The starting design is an 87-residue minibinder with three helices, set against the nucleoid-associated protein SAMN05421640_3254 from Bacteroidota.

Target sequence: MFDMMKMMGKVKEMQSKMKEAQDQLKDITAEGESGGGLVKATANGNKELIGLEIDDSLVNSTDKNMMRDLVIAAVNKAVGEADEKGKEHIKKSTEGLMPNIPGMDLSGMM

Starting design: SNMKALVLKITIAFVFFLTEELIKEIAKHADASKYEKKLEELKRQVKEAGDDVEKLEAIKDEAIAHMPETGERLPEVLAEARRRANN

A model of the two together, with the target as the first chain:
Amino acid sequence: MFDMMKMMGKVKEMQSKMKEAQDQLKDITAEGESGGGLVKATANGNKELIGLEIDDSLVNSTDKNMMRDLVIAAVNKAVGEADEKGKEHIKKSTEGLMPNIPGMDLSGMM
Amino acid sequence: SNMKALVLKITIAFVFFLTEELIKEIAKHADASKYEKKLEELKRQVKEAGDDVEKLEAIKDEAIAHMPETGERLPEVLAEARRRANN
Repeated sequence: MFDMMKMMGKVKEMQSKMKEAQDQLKDITAEGESGGGLVKATANGNKELIGLEIDDSLVNSTDKNMMRDLVIAAVNKAVGEADEKGKEHIKKSTEGLMPNIPGMDLSGMM
Repeated sequence: SNMKALVLKITIAFVFFLTEELIKEIAKHADASKYEKKLEELKRQVKEAGDDVEKLEAIKDEAIAHMPETGERLPEVLAEARRRANN
């Protein structure tokens, strides 16, 4: 029942799945919008901004303060959503390997 | 770094689960308090580490090392328990 080599193999498999899921975070993306779509930002699961689109009407207005504020808002939304998608990806990647863990509260560890 | 901390915490939680199963089996036949105290210490360290990746990495390594130390004890405990039952 308690074969140490088998148990260590399960640990190695879990570590491998976690590394793979972590490496996949750059492929998880989310978009955030502000100003009714005038600014659209895209971020990945590593919290990197990978896209930013600013409508010409906003640029042509020359209101730098409004543009700055809308950009910040769109970016924060994109980064936040990409981060949540990344966390969900990590958790889902373990469902096939991780048993229900009685007595371990992951929320308390986070 | 939040994501790396999450990955480490999940890995640590899995190792703790496996270690707890080993300790429970030992406890059926012998005093397992030494292993229980070590596991409790590691759990406390995880809570104190928060999202500190360097601390979590160190705890992960120690937890993985502790698991086989506990598992190597189990055959000895079971053999001793059989001898006691046969007296």

The binder's first helix lies along a methionine-rich surface. At one end, its Met3 rests among the target's Leu25, Gly86, Lys87 and Ile90. Midway, its Phe14 meets the target's Lys10, Val11, Met14 and Met98, and farther along its Leu22 reaches the target's Phe2, Met4 and Met7. The third helix also covers the target's N-terminal stretch, while the second touches target Met109.

All the structures and outcomes here are computed predictions, and none comes from an experiment. Each mutant carries one or more swaps in the binder and is compared with the template, the best design up to that point.

## Thr11→Val

What happens when Thr11, which only grazes the target's Gln15 and Met18 from the first helix, becomes valine? The mutant underperforms badly in silico, and no reliable pose emerges. The two side chains are similar in size, so threonine's hydroxyl may matter, though its faint contacts do not explain so large a drop.

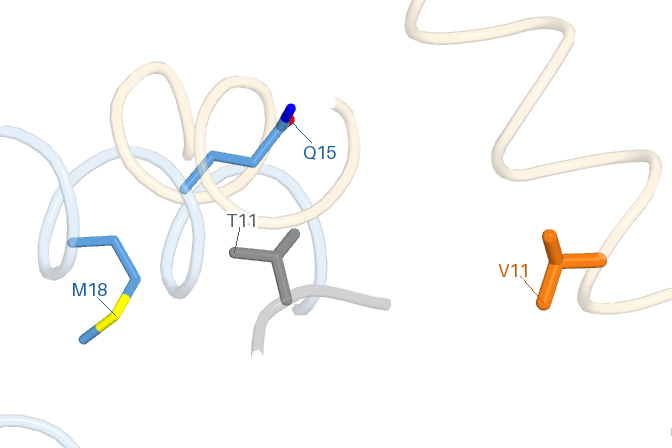
Thr11→Val laid onto the template's pose, with the old side chain in gray, the new one in orange, and target Gln15 and Met18 in blue. Throughout, dashed lines are the polar contacts of just the one model drawn; the text counts only contacts that most of the models share.

## Leu6→Ile

Binder Leu6 leans on the target's Lys87, so does its isomer isoleucine behave differently? The two come out about level in silico. Ile6 keeps that contact and adds target Met110, suggesting that the branching of this side chain matters little. The template keeps leucine.

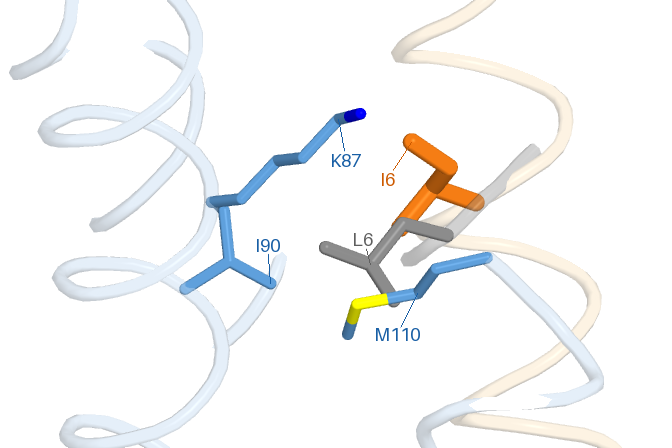
Leu6→Ile beside target Lys87, Ile90 and Met110.

## Pro68→Gln

In the third helix, Pro68 sits against the target's Met4 and Met8. How does glutamine fare there? It outperforms proline in silico, and this mutant becomes the template.

Gln68 retains only target Met8. Elsewhere, binder Thr11 settles against target Gln15 and binder Ile64 moves from target Val11 to Met8, while some other contacts lapse. Glutamine restores the backbone NH that proline lacks, which may let the helix form more comfortably.

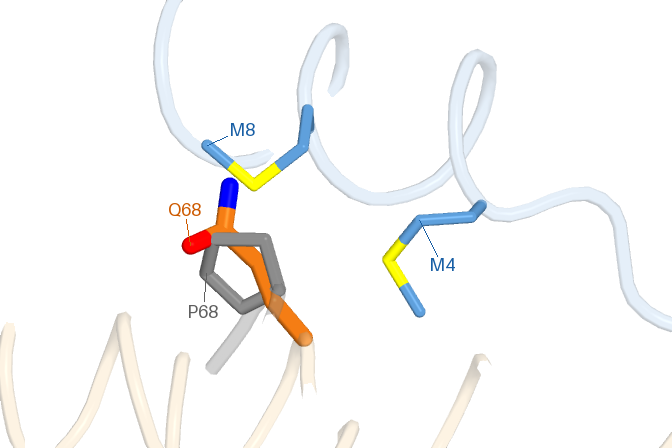
Pro68→Gln with target Met4 and Met8.

## Glu21→Leu

Does it matter if Glu21, lying against the target's Phe2, gives up its charge and becomes leucine? In silico, it makes little difference, and the template stands. Leu21 touches the same ring, so the carbon portion of glutamate may already supply what this contact needs.

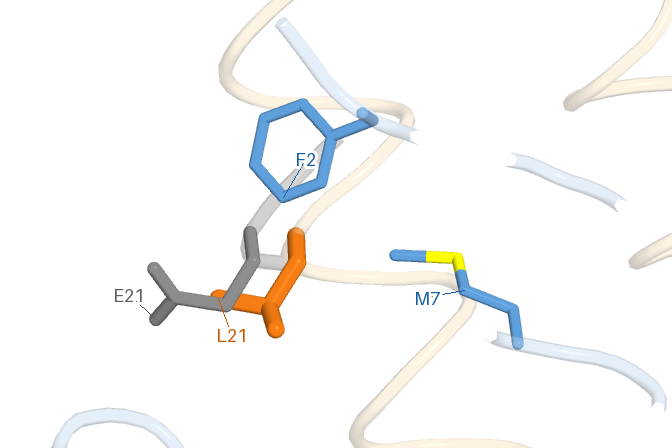
Glu21→Leu near target Phe2 and Met7.

## Ile10→Val + Ala13→Met

Binder Ile10 touches the target's Met18 and Met98, and binder Ala13 touches target Met104. What comes of shrinking one and lengthening the other? The mutant roughly matches the template in silico and is set aside. Val10 loses target Met98, while Met13 meets target Met109 instead of Met104. Both swaps may be mild, or they may cancel.

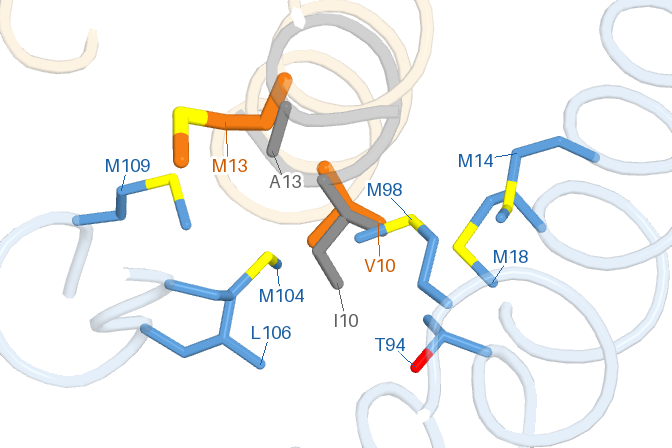
Ile10→Val + Ala13→Met among target Met18, Met98, Met104 and Met109.

## Ser1→Tyr + Val15→Ile + Lys43→Met

What if three side chains are changed across the binder? Its Ser1 skims the target's Lys47, Asp83 and Lys87, its Val15 rests on target Val11, and its Lys43 brushes target Pro102. Together, the swaps underperform in silico.

Tyr1 hardly engages, Ile15 stays on target Val11, and Met43 finds target Met104, but binder Gln68 loses target Met8. Extra bulk at position 15 might nudge the third helix, though no single swap can be blamed.

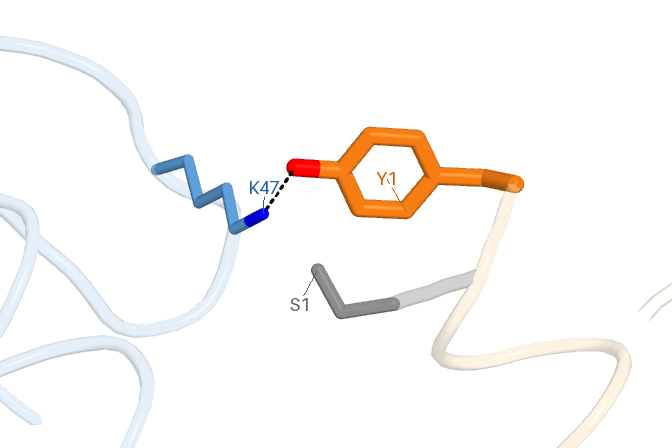
Ser1→Tyr near target Lys47, with the old binder laid onto the new pose.

## Met3→Leu

How does leucine compare with binder Met3, which lies against the target's Leu25 and Lys87? It underperforms in silico. Leu3 keeps both partners and adds target Gly86, so the local contacts offer no obvious explanation. Methionine's flexible, unbranched chain may seat the helix better, since farther along binder Thr11 comes away from target Gln15.

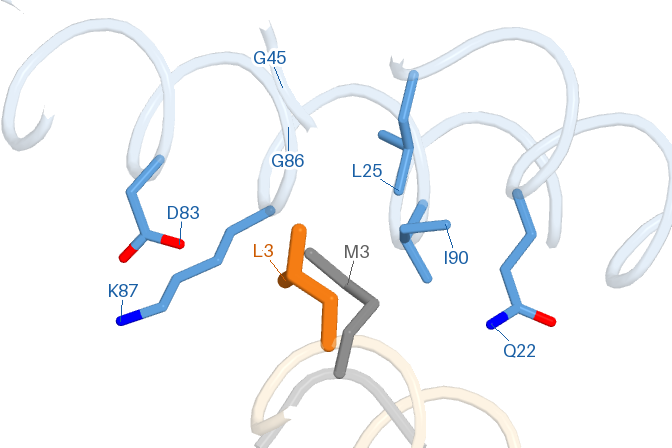
Met3→Leu among target Leu25, Gly86, Lys87 and Ile90.

## Val7→Ile + Arg82→Ile

Binder Val7 contacts the target's Met18 and Gln22, whereas binder Arg82 has no lasting contact with the target. What does isoleucine do at both sites? The result is a near tie in silico, leaving the template unchanged. Ile7 keeps the same partners, so there appears to be room for one extra carbon.

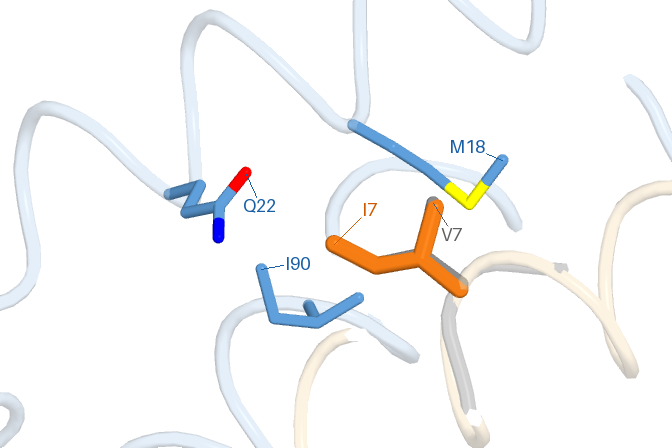
Val7→Ile with target Met18, Gln22 and Ile90.

## Leu6→Ala + Lys9→Arg + Leu18→Gln

Along the first helix, Leu6 now touches the target's Lys87, Ile90, Met109 and Met110, Lys9 touches target Met109, and Leu18 touches target Met7. How does replacing all three play out? The mutant neither outperforms nor underperforms appreciably in silico, and it is not carried forward.

Ala6 keeps only target Met110, Arg9 hydrogen-bonds to the backbone of target Met109, and Gln18 still lies on target Met7. The new bond may offset the lost packing, or these positions may simply be forgiving.

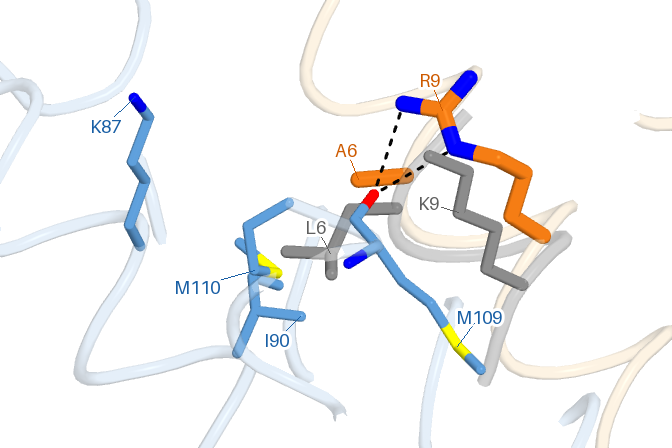
Leu6→Ala + Lys9→Arg beside target Lys87, Ile90, Met109 and Met110.

## Leu22→Arg + Leu78→Phe

What follows when arginine replaces Leu22, which rests on the target's Phe2 and Met7, and phenylalanine replaces Leu78, which has no stable target partner? The pair underperforms by a wide margin in silico, and the binder cannot be placed with confidence. A charge in that greasy patch is a plausible cause, although Phe78 could also disturb the binder's own fold.

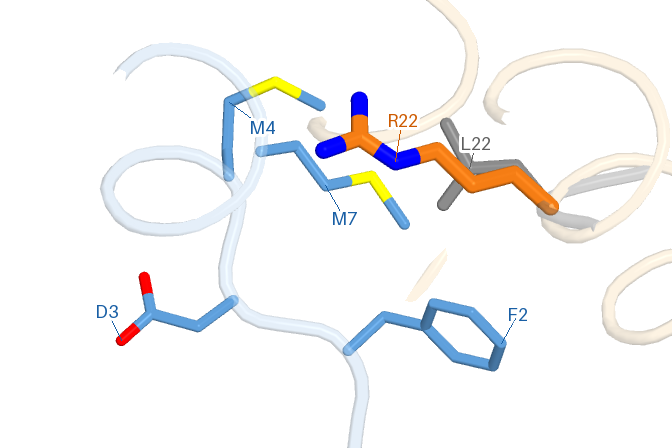
Leu22→Arg laid onto the template's pose, near target Phe2, Asp3, Met4 and Met7.

## Met3→Gln + Lys9→Met

Binder Met3 sits on the target's Leu25 and Lys87, and binder Lys9 on target Met109. What is the effect of making the first polar and the second nonpolar? In silico, the mutant underperforms.

Gln3 hydrogen-bonds to the target's Asp83 and Gly45 backbone and touches its Ile90, while Met9 only brushes target Leu106 and Met109. Polar groups must shed water to pair up, so the new bonds may not repay the packing lost at the two sites.

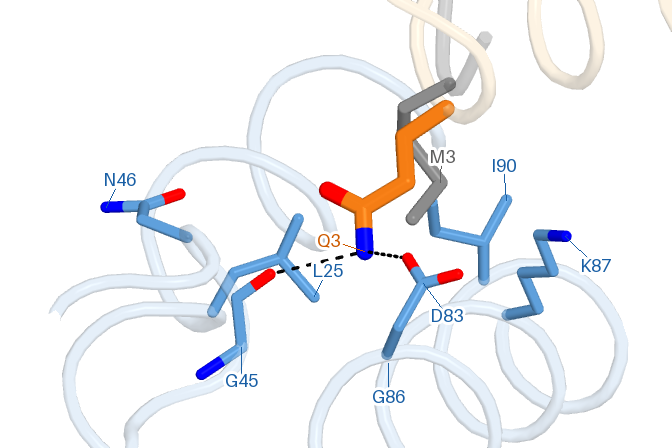
Met3→Gln among target Leu25, Gly45, Asp83, Lys87 and Ile90.

## Val7→Tyr + Lys60→His

How do rings fare in place of Val7, against the target's Met18 and Gln22, and Lys60, just within reach of target Gln15? They underperform severely in silico. Tyr7 keeps target Met18 but loses Gln22, and His60 forms a hydrogen bond to target Gln15. Tyrosine may be too bulky for its site, though the effects of the two swaps cannot be separated.

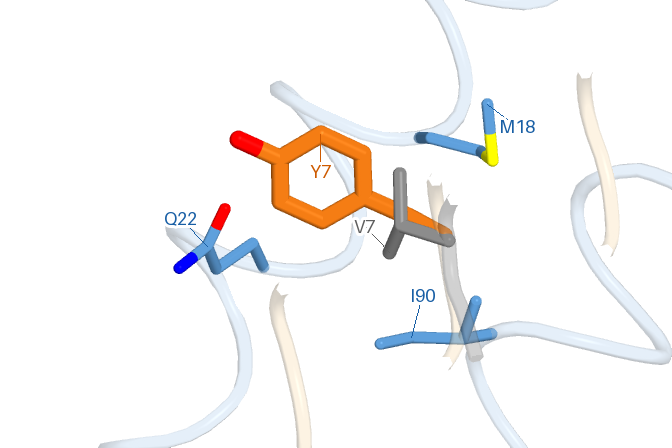
Val7→Tyr with target Met18, Gln22 and Ile90.

## Ile10→Val + Leu18→Arg + Met67→Gln

The binder's Ile10 lies on target Met18 and Met98, its Leu18 on target Met7, and its Met67 on target Met8 and Val11. What if all three become less hydrophobic? This mutant underperforms heavily in silico, with no trustworthy pose. Val10 is tolerated in an earlier pairing, so suspicion falls on placing charged Arg18 and polar Gln67 against the target's N-terminal methionines.

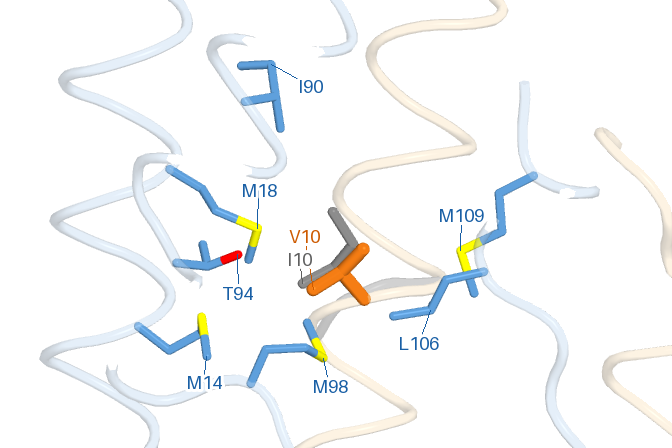
Ile10→Val laid onto the template's pose, with target residues including Met14, Met18 and Met98.

## Val7→Pro + Glu21→Leu + Lys60→Glu

Binder Val7 meets the target's Met18 and Gln22, Glu21 meets target Phe2, and Lys60 grazes target Gln15. Where do proline, leucine and glutamate take the design? The trio outperforms the template in silico, and all three swaps carry forward.

Pro7 nestles against target Met18 and Ile90, Leu21 stays on target Phe2, and Glu60 hydrogen-bonds to target Gln15. Binder Thr11 shifts from that glutamine to target Met14. Since Leu21 alone changes little, the gain probably involves the compact residue at position 7, the new bond, or both. Proline usually strains a helix, but may cost less this near its start.

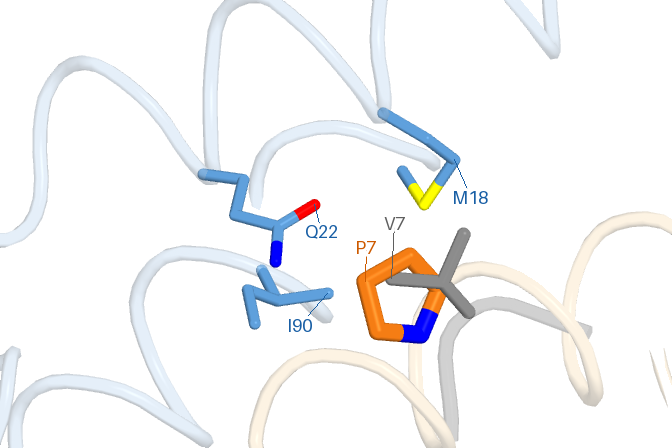
Val7→Pro beside target Met18, Gln22 and Ile90.

## Pro7→Phe + Phe17→Leu + Gln68→Val

In the new template, Pro7 touches the target's Met18 and Ile90, Phe17 touches target Ile101, and Gln68 touches target Met4 and Met8. What does reshaping these three do? It yields a mutant that underperforms in silico.

Phe7 adds target Ala21, Gln22 and Leu25, Leu17 adds target Met104, and Val68 loses target Met8. Binder Met3 and Leu6 both leave target Lys87, hinting that the ring at position 7 props the helix away. Valine, a modest helix former, may also contribute.

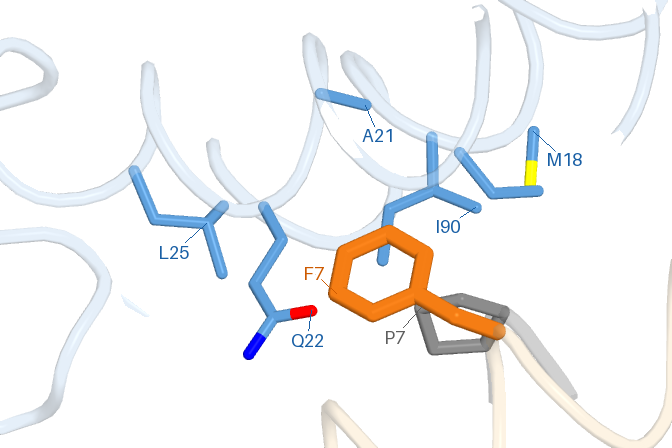
Pro7→Phe among target Met18, Ala21, Gln22, Leu25 and Ile90.

## Pro7→Arg + Thr11→Trp + Glu25→Phe

How does the first helix respond to larger side chains, replacing Pro7 on the target's Met18 and Ile90, Thr11 on target Met14, and Glu25 on target Phe2? In silico, the mutant underperforms sharply.

Arg7 hydrogen-bonds to target Gln22, Trp11 covers target Met14 and Gln15, and Phe25 remains on target Phe2. However, the pose shifts, with binder Leu6 losing target Ile90 and Met110 and binder Val15 losing target Val11. Bulk at positions 7 and 11 probably keeps the helix from lying close.

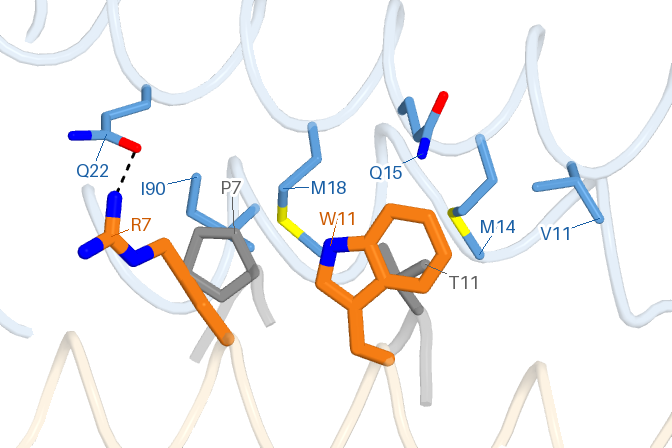
Pro7→Arg + Thr11→Trp with target Met14, Gln15, Met18 and Gln22.

## Leu21→Tyr + Leu22→Lys

Both of these binder leucines touch the target's Phe2, and Leu22 also reaches target Met7. What happens with tyrosine and lysine instead? The template outperforms this mutant in silico.

Tyr21 finds no steady partner, and Lys22 keeps only target Met7. The binder's Glu25 and Leu74 lose target Phe2 as well. Uncovering that ring is a likely cost, and it fits the earlier result with a positive charge at position 22.

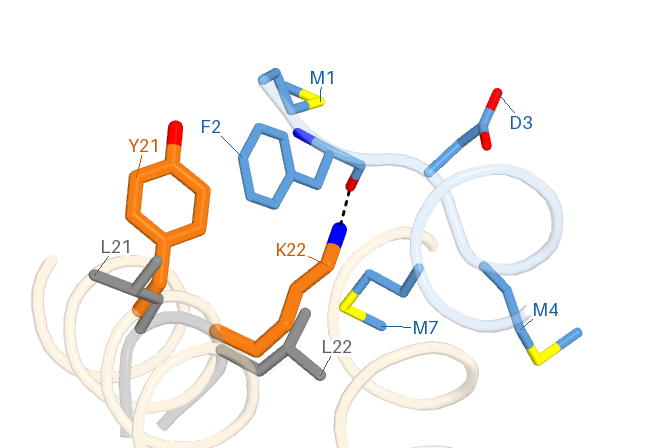
Leu21→Tyr + Leu22→Lys near target Phe2, Met4 and Met7.

## Met67→Leu

Does the third helix distinguish leucine from Met67, which rests on the target's Met8 and Val11? Hardly: the mutant is on a par with the template in silico, and methionine stays. Leu67 holds target Met8 but not Val11, suggesting that a similarly sized hydrophobic side chain is enough here.

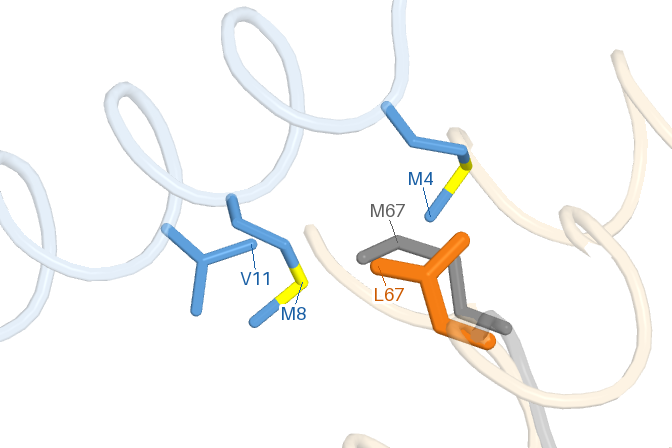
Met67→Leu beside target Met4, Met8 and Val11.

## Pro7→Ala + Phe17→Tyr

What comes of putting alanine in place of Pro7, on the target's Met18 and Ile90, and tyrosine in place of Phe17, on target Ile101? The mutant outperforms in silico and takes over as the template.

Ala7 contacts target Met18 and Gln22, while Tyr17 only skims target Pro99. Binder Met3 gains the target's Asp83 and Ile90, and binder Ile10 gains target Lys91. Small, helix-friendly alanine may let its neighbors settle closer, although a contribution from Tyr17 cannot be excluded.

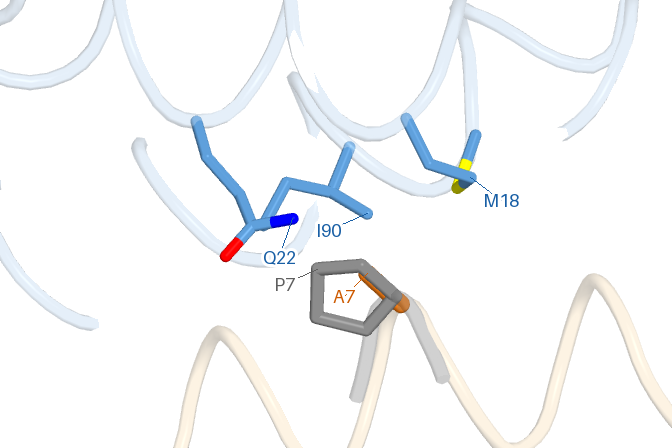
Pro7→Ala with target Met18, Gln22 and Ile90.

## What this target wants

That mutant is the best design overall, far outperforming the start in silico with a confidently predicted interface. It differs from the start by Val7→Ala + Phe17→Tyr + Glu21→Leu + Lys60→Glu + Pro68→Gln.

Final design: SNMKALALKITIAFVFYLTELLIKEIAKHADASKYEKKLEELKRQVKEAGDDVEKLEAIEDEAIAHMQETGERLPEVLAEARRRANN

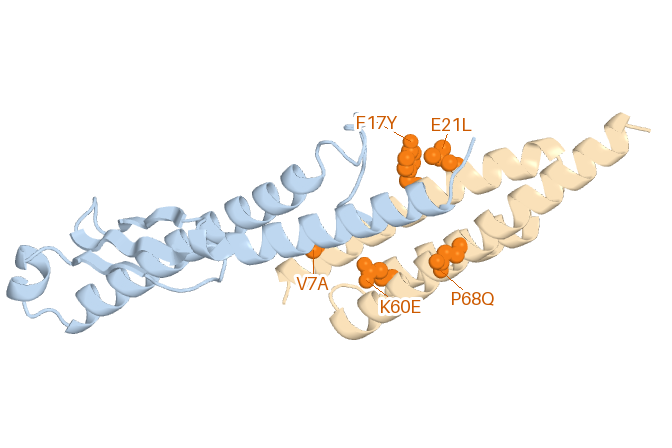
The whole final complex, with the target in pale blue, the binder in pale orange, and side chains that differ from the start as orange spheres.

The predictions favor a largely hydrophobic first helix lying close to the target's methionines. Binder Met3, Ile10, Phe14 and Leu22 carry much of that surface, though the role of Phe14 rests on modelled contacts alone. Methionine is preferred to leucine at position 3, and threonine strongly to valine at position 11. Position 7 appears to suit a small residue such as alanine, with the caveat that it always changes alongside other positions.

On the third helix, the predictions favor glutamine over proline at position 68 and a hydrophobic residue at 67, which joins Ile64 against the target's Met8 and Val11. Binder Glu60 offers a hydrogen bond to target Gln15, though its benefit is never isolated. Binder positions 6 and 21 allow some latitude.

The predictions argue against large side chains at binder positions 7 and 11, and against positive charge at 22 and probably 18, which face the target's hydrophobic N-terminal patch. Several underperforming mutants gain hydrogen bonds or packing, so a new contact seems worthwhile only when the rest of the helix stays seated and the target's Phe2 stays covered.